Side-chain requirements for a nanobody against a DUF6573 family protein

The target is a DUF6573 family protein from Actinomycetes, and the sequence used may be one domain of it. Its site is largely helical, with a neighbouring strand and loops, and offers the nanobody (VHH) binder a hydrophobic surface bordered by charged residues. Nothing here is measured: all structures and outcomes are computed predictions.

Target sequence: MSDTDDLLARIEDDLSVSADAMRSVPLDEAPEEPAAEADPFGPLIHAYTRADAIRDGALVQVEEGIAGEAGFRVPVALTQAAWLDCVAWSDEDNRQTYQDQSGRLWDVLFMSRVAAARQAGANRVSVELYRVPKDGRSQAPKLARLVCVIGPGDNGEPVVTIMQPDED

Starting binder sequence: QVQLVESGGGLVQSGDSLRLSCTASGRTFSKLLMGWYRQAPGKRRELVADIYSPTQIRYADSVKGRFTISRDNTKDTVYLQMNSLKPEDTAVYYCNAFDPIEAEDYWGKGTQVTVSS

Predicted complex (target, then binder):
């Protein structure tokens, strides 16, 4: 039985629902003619963007090459919490057991792609995988649950965010 | 394109063991999610176990502790070791390969496992 619906292919073709992001009018480089007076805007409200989150480290952007190898055709990022739980592994963490951080990232990407493909049509996809938890003692993989969320990026383009279940 | 050939099925008694093998032909075996599904008469096909890597293995609750899935990427082969077989394990067992890049499933023709009481 082949599955002809591919969630990621649908995302590339059609992202028809997006939350409306409201922005106030800009400051100094705004048109110089104050429109009809009497409406001075307060301080500009800058919406916190995906680009801001990546710059601040709240999202960790996945390199395009490895994401493409796992079958993603859109930008992929992990939240910091998901990254720290499932991917990050320093030389100091090797005191617990030896792990390969790039292999941990690959497992997240591959299993997220599998889950997304098998739950075609969903923009919020549950993902299960096994990783060695960073708890100072575990030697064997244990179940981790993540969520793969497909939605609009800063310019309306489709993007994927992989996060822990309680982060959205 | 991936072609899958199962072997190892048969008729056994309750409590016996069997080992199923599935050999894949085609490219890129190491990038496929390999698995075993089963279907008893009148029932839906259900996942028994799948494996991507030594750290990414899933089992149906009904077979945990009794069945073991493994793969050998040098032989393009996935195995299902079935211990402590029960009559309710009777089914046609299908090898599955899933390519997440193409979102394509490939299926073997199946091998019959029959467990008599």
């Amino acid at each position: 039985m082949s599955d002809t619906d591919d969630l990621l292919a649908r995302i590339e073709d059609d992202l028809s629902v997006s939350a409306d992001a409201m922005r106030s009018v800009p400051l100094d480089e705004a048109p110089e003619e104050p429109a009809a007076e009497a409406d001075p805007f307060g301080p500009l409200i800058h919406a916190y963007t995906r680009a801001d989150a990546i710059r601040d480290g709240a999202l960790v952007q996945v390199e395009e090459g490895i994401a493409g190898e796992a079958g993603f055709r859109v930008p992929v990022a992990l939240t910091q919490a998901a990254w720290l739980d499932c991917v990050a592994w320093s030389d100091e963490d090797n005191r617990q057991t030896y792990q390969d951080q790039s292999g941990r990232l690959w497992d997240v990407l591959f299993m997220s792609r599998v889950a997304a493909a098998r739950q075609a049509g969903a923009n919020r996809v549950s993902v299960e995988l096994y990783r060695v938890p960073k708890d100072g003692r575990s030697q064997a993989p244990k179940l981790a649950r993540l969520v793969c969320v497909i939605g609009p990026g800063d310019n309306g383009e489709p993007v994927v965010t992989i996060m822990q279940p309680d982060e959205d | 394109q991936v072609q899958l050939v199962e072997s190892g099925g048969g008729l056994v008694q309750s409590g016996d063991s069997l080992r199923l093998s599935c050999t894949a032909s085609g490219r890129t075996f190491s990038k496929l999610l390999m698995g075993w599904y089963r279907q008893a008469p009148g029932k839906r096909r259900e996942l028994v176990a799948d494996i991507y890597s030594p750290t990414q293995i899933r089992y149906a609750d009904s077979v945990k502790g009794r069945f073991t899935i493994s793969r050998d990427n040098t032989k393009d082969t996935v195995y299902l070791q079935m211990n402590s077989l029960k009559p309710e394990d009777t089914a046609v067992y299908y090898c599955n390969a899933f390519d997440p890049i193409e979102a394509e499933d490939y299926w073997g023709k199946g091998t019959q496992v029959t467990v008599s009481s």

In the starting model, the binder's CDR2 meets target W106, D107, F110, M111, Y130 and P141, while CDR1 rests on target F110 and V114. CDR3 covers the helical face from target F110 to R118. Each step applies one or more substitutions to the running best and is judged against it.

Step 1 makes Y52L/Q56M/F98D. Binder Y52 hydrogen-bonds to target W106 and lies against F110, binder Q56 bonds to target D107 and the Y130 backbone, and binder F98 covers target V114, A117 and R118. The change seems to hurt predicted binding greatly. The variant cannot be placed reliably, so its contacts are unknown. Losing polar groups in CDR2 and putting a charge against nonpolar residues could both contribute.

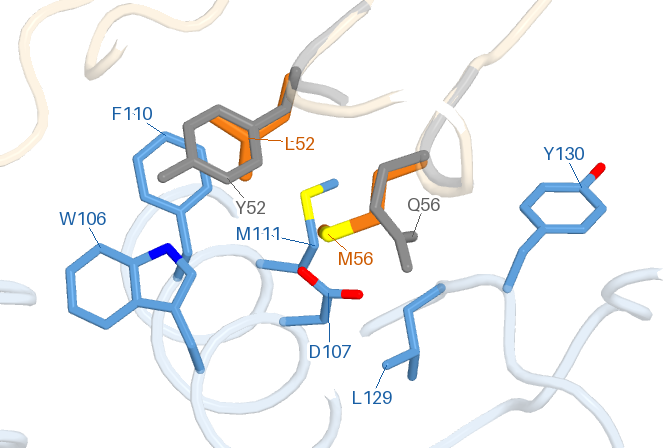
Q56M and Y52L are laid onto the earlier pose near target W106, D107, F110 and Y130, with old side chains gray, new ones orange and target residues blue. The close-ups each come from a single predicted structure, whose polar contacts are dashed; the text follows the consensus of the predictions, so the two can differ.

Step 2 makes T55L/P100I/I101D. Binder T55 hydrogen-bonds to target D107 and touches P141. Binder P100 lies against target F110, R113 and V114, binder I101 touches target G71, and both backbones bond to target R113. Put simply, the substitutions are predicted to make this binder stick more tightly, and it becomes the running best.

Binder L55 keeps the contact with target P141, I100 meets target A70, F110 and R113, and D101 has no steady partner. Binder Q56 trades target D107 for L129, while binder R58 gains target Y130 and a hydrogen bond to the E128 backbone. Closer engagement of the strand may outweigh the lost bonds, although this step cannot apportion the credit.

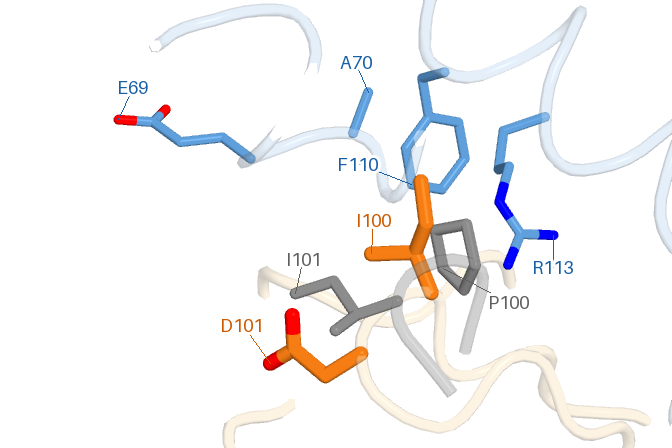
P100I and I101D are shown near target E69, A70, F110 and R113, with the old binder laid onto the new pose.

Step 3 makes the reversion I100P, removing the isoleucine that touches target A70, F110 and R113. Should it be made, recognition of the target is expected to deteriorate. Proline regains target V114 and the backbone bond to R113 but misses A70. The pose shifts, binder L33 leaves target F110 and V114, and binder R58 leaves target M111. Isoleucine thus matters in its own right, perhaps because it seats the other loops as well as its own.

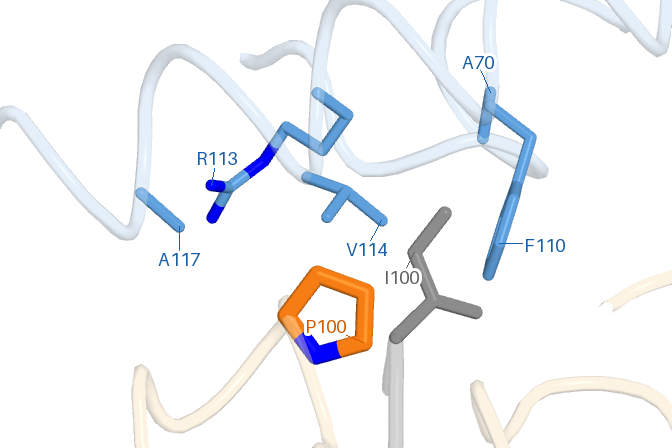
I100P is shown with target A70, F110, R113, V114 and A117.

Step 4 makes Y52M/Q56N/I100W. Binder Y52 engages target W106 and F110, Q56 lies along target M111, L129 and Y130, and I100 sits among target A70, F110 and R113. In the model, the change seems to do great harm, and no dependable pose emerges. Tryptophan may be too large, asparagine too short to reach the strand, or methionine a poor replacement for a hydrogen-bonding ring.

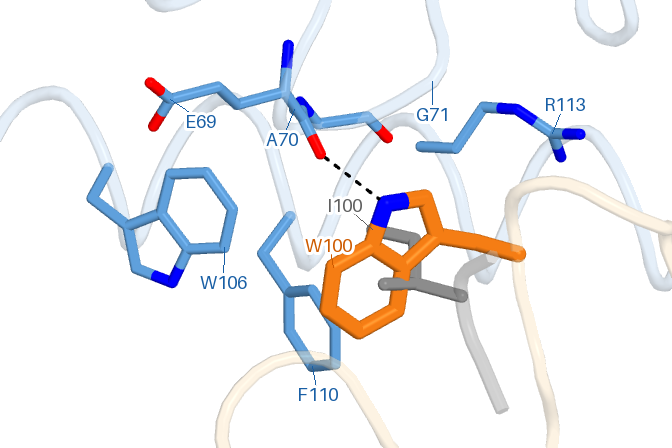
I100W is shown with target A70, G71, W106, F110 and R113.

Step 5 makes K31M/Y52E/L55K. Binder K31 only grazes target F110, Y52 bonds to target W106 and rests on its ring, and L55 touches target P141. Put simply, this binder is predicted to stick less tightly. In a shifted pose, M31 reaches target W106, K55 makes only glancing contacts, and binder R58 loses its bond to target E128. Binder E52 still bonds to target W106 but lies near the like-charged D107. That repulsion and the poorer packing at binder positions 52 and 55 are plausible causes.

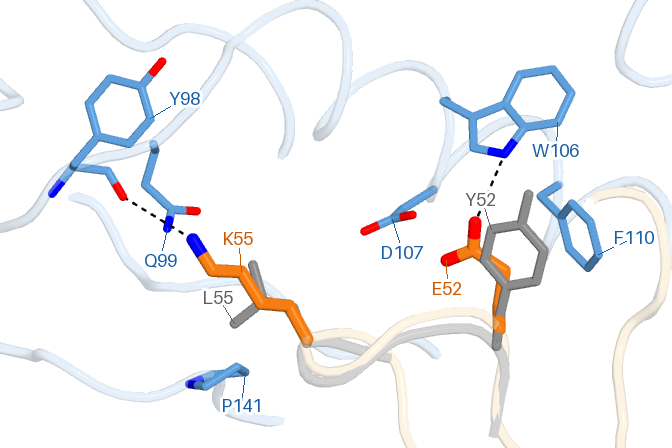
Y52E and L55K are shown with target Y98, Q99, W106, D107, F110 and P141.

Step 6 makes R58N. The binder's arginine lies against target M111 and Y130 and bonds to the E128 backbone, though it also sits near the positive target R118. With this substitution, recognition is expected to deteriorate sharply, and the complex is no longer modelled with confidence. Asparagine probably cannot span the distance to the strand, and that reach appears to be worth more than relief from charge repulsion.

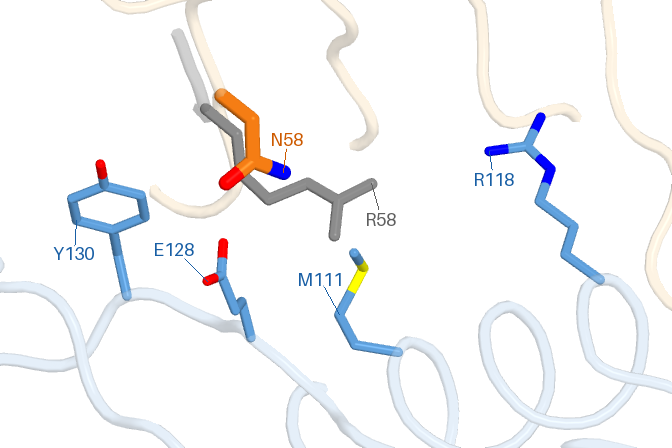
R58N is shown with target M111, R118, E128 and Y130.

Step 7 makes L33Q/I100V/D105E. Binder L33 rests on target F110 and V114, I100 contacts target A70, F110 and R113, and D105 forms a salt bridge with target R118. The change seems to weaken predicted binding severely. The pose moves: Q33 bonds to target R118 instead of covering the hydrophobic patch, V100 exchanges target A70 for V114, and E105 keeps the salt bridge. Binder Q56 and R58 also lose some packing. A polar amide may suit the patch poorly, but any of the substitutions could contribute.

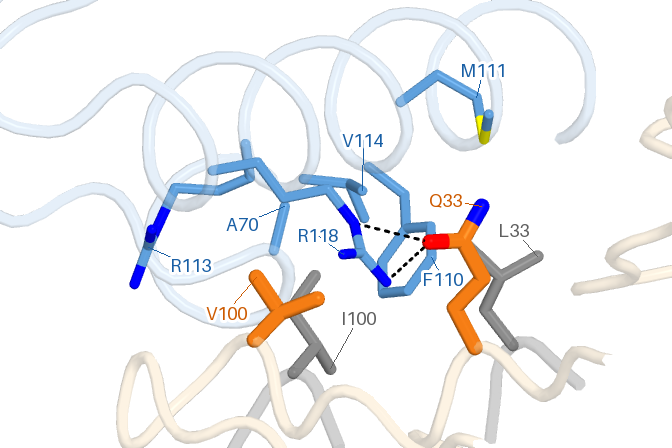
I100V and L33Q are shown with target A70, F110, M111, R113, V114 and R118.

Step 8 makes L33I/L55F/A103L. Binder L33 contacts target F110 and V114, L55 contacts target P141, and A103 merely brushes target R113. In short, the binder is predicted to hold far less tightly. It finds no trustworthy pose, so contacts cannot explain the result. All the new residues remain hydrophobic, which suggests a problem of shape or bulk.

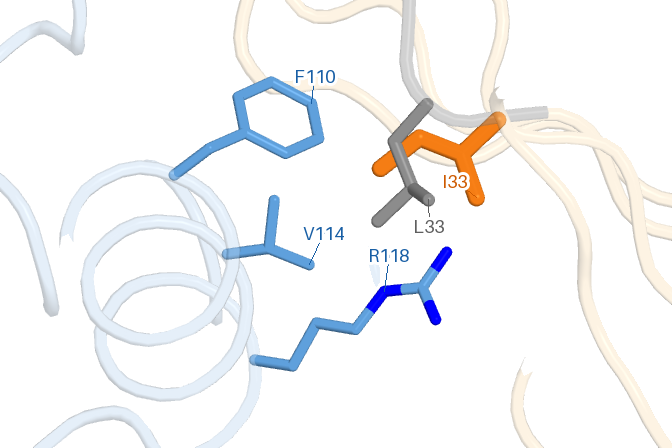
L33I is shown with target F110, V114 and R118.

Step 9 makes I57L, at a binder residue that scarcely reaches target Y130. Should it be made, recognition is expected to decline steeply. Leucine is equally peripheral, yet the adjacent binder R58 loses target M111, Y130 and the E128 backbone, while binder Q56 returns to target D107. The β-branched isoleucine may support a backbone conformation that presents its neighbours to the target strand.

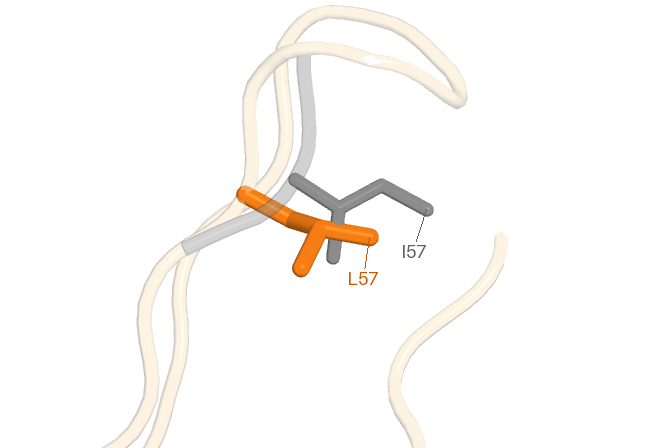
I57L is shown, with no target residue close enough to be drawn.

Step 10 makes F98K, replacing a binder ring that covers target V114 and A117. The change seems to hurt modelled binding badly, leaving no reliable pose. Lysine probably fails to replace the ring's broad nonpolar face, and it would bring a positive charge near target R118.

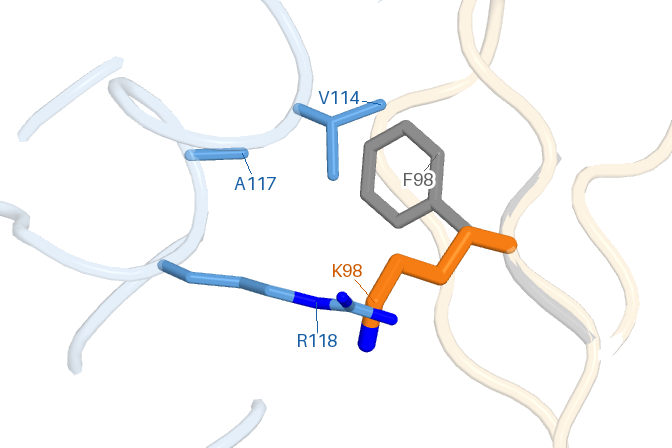
F98K is laid onto the earlier pose beside target V114, A117 and R118.

Step 11 makes L55V, where the binder's leucine leans on target P141. Put simply, valine is predicted to make the binder stick more tightly, and it is carried forward in the running best. It touches the same proline, so the contacts do not explain the gain. A compact side chain with fewer conformations may provide similar packing at a lower cost in flexibility.

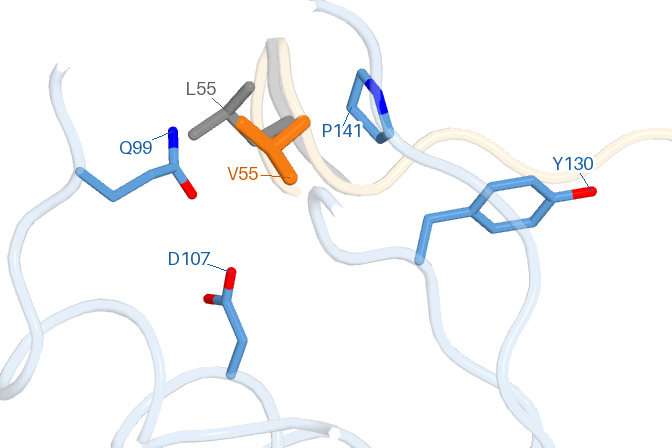
L55V is shown with target Q99, D107, Y130 and P141.

Step 12 makes R58N/F98Y/A103P. Binder R58 engages target M111, E128 and Y130, and F98 covers target V114 and A117. In the current model, binder A103 touches target T4 and forms backbone-to-backbone hydrogen bonds with target D3 and T4. Should these substitutions be made, recognition is expected to deteriorate greatly. No credible pose results. R58N was already very damaging alone and may suffice, so little can be inferred about tyrosine, while proline would additionally remove a backbone hydrogen-bond donor.

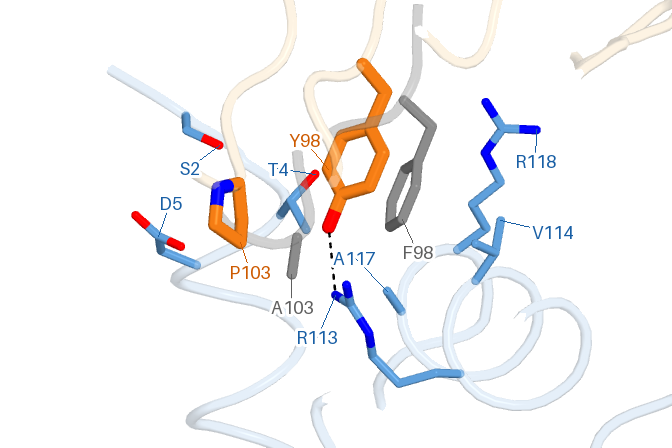
F98Y and A103P are shown with target S2, T4, V114, A117 and R118.

Step 13 makes I100P again, now alongside binder V55, with isoleucine still touching target A70, F110 and R113. The change seems to hurt predicted binding by a wide margin. Proline again contacts target F110 and V114 and bonds through its backbone to R113. Binder L33 loses its hydrophobic partners, and binder Q56 moves from target L129 to D107. The recovered hydrogen bonds apparently do not repay the lost packing.

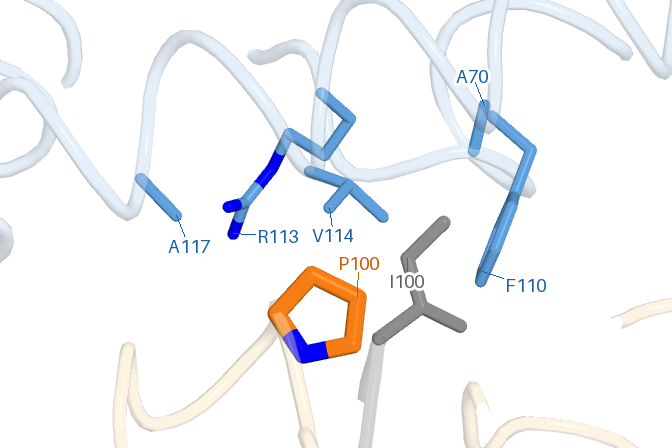
I100P is shown beside target A70, F110, R113, V114 and A117.

Step 14 makes A103Y, at the binder alanine whose backbone pairs with target D3 and T4. In plain terms, the binder is predicted to stick far less tightly, and its placement becomes uncertain. Tyrosine can make the same backbone bonds in principle, so the likelier difficulty is that its ring crowds the target's N-terminal segment.

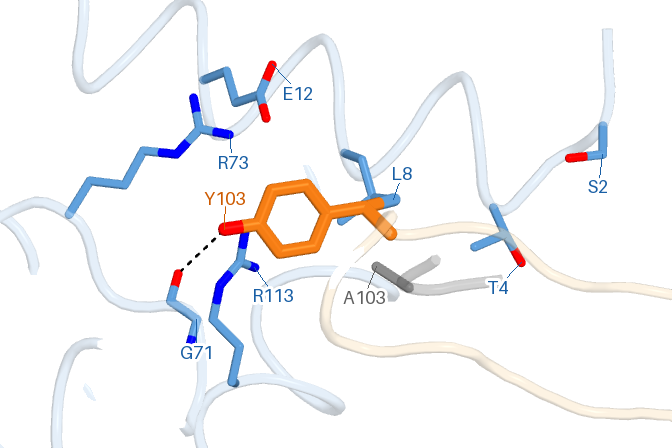
A103Y is shown with target S2, T4, L8, E12, G71, R73 and R113.

Step 15 makes D105E. The binder's aspartate forms a salt bridge with target R118 and lies near the like-charged target D3. If it is replaced, recognition is expected to fall off sharply. The model settles on no convincing arrangement. Since the charge is unchanged, the extra methylene probably places it less favourably. Glutamate could still form the bridge in step 7, so the exact cause remains unclear.

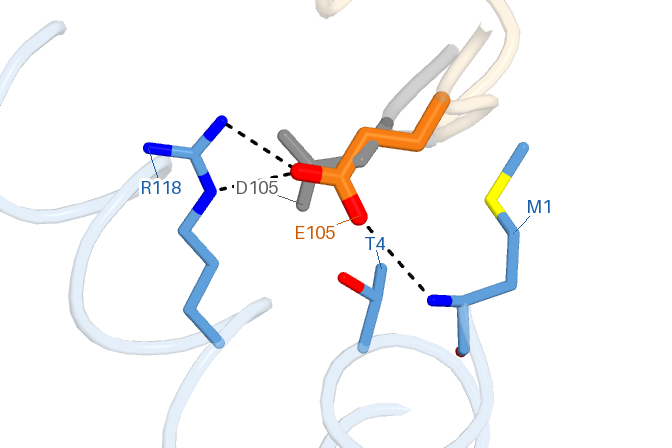
D105E is shown with target M1, T4 and R118.

Step 16 makes I100V, shortening the binder side chain that meets target A70, F110 and R113. The change seems to hurt predicted binding. Valine keeps target F110 and R113 but loses A70. Binder Q56 again trades target L129 for D107, binder R58 leaves target M111, and binder framework residue Y37 loses a hydrogen bond to target R118. The extra carbon of isoleucine may be what reaches target A70 and steadies the wider interface.

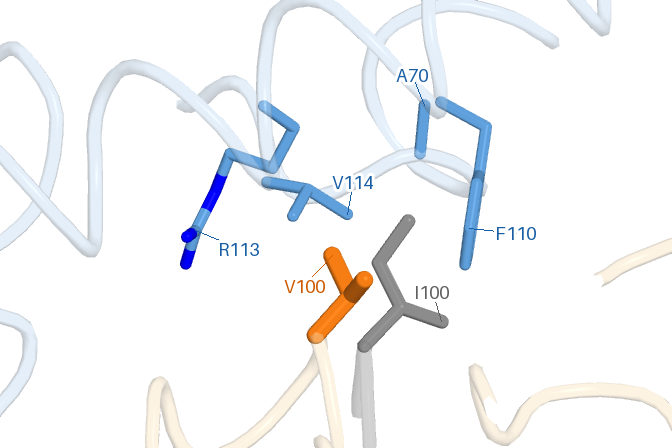
I100V is shown with target A70, F110, R113 and V114.

The best design overall comes from step 11 and carries T55V/P100I/I101D relative to the start. It is predicted to bind far better than the starting design, with moderate confidence in the modelled interface.

Final binder sequence: QVQLVESGGGLVQSGDSLRLSCTASGRTFSKLLMGWYRQAPGKRRELVADIYSPVQIRYADSVKGRFTISRDNTKDTVYLQMNSLKPEDTAVYYCNAFDIDEAEDYWGKGTQVTVSS

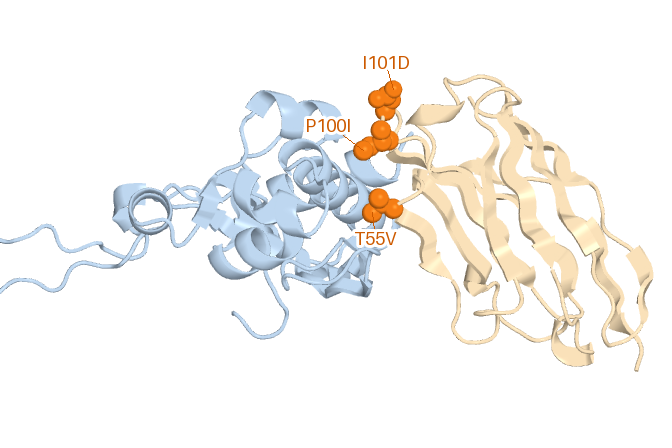
The final complex is shown with the target pale blue, the binder pale orange and the side chains of T55V/P100I/I101D as orange spheres.

The predictions favour a binder that covers the target helix with closely fitted hydrophobic side chains. The clearest case is isoleucine at binder position 100, which reaches target A70 where proline and valine do not. Binder F98 covers target V114 and A117, while position 55 prefers valine to leucine against target P141. Binder L33 on target F110 and V114, and Y52 on target W106 and F110, also appear useful, although they were only changed in combination. The contribution of binder D101 is likewise unresolved.

Around this core, the predictions favour polar residues of the appropriate length: binder Q56 and R58 bonding to the backbone of the target strand, with I57 between them, and aspartate at binder position 105 pairing with target R118. A small alanine at binder position 103 suits the approach to the target's N-terminus. The predictions disfavour charge on the hydrophobic patch, bulk at position 103, shortening at positions 58 and 100, and hydrogen bonds gained at the expense of packing. Even conservative substitutions such as I57L and D105E carry a large predicted cost at this site.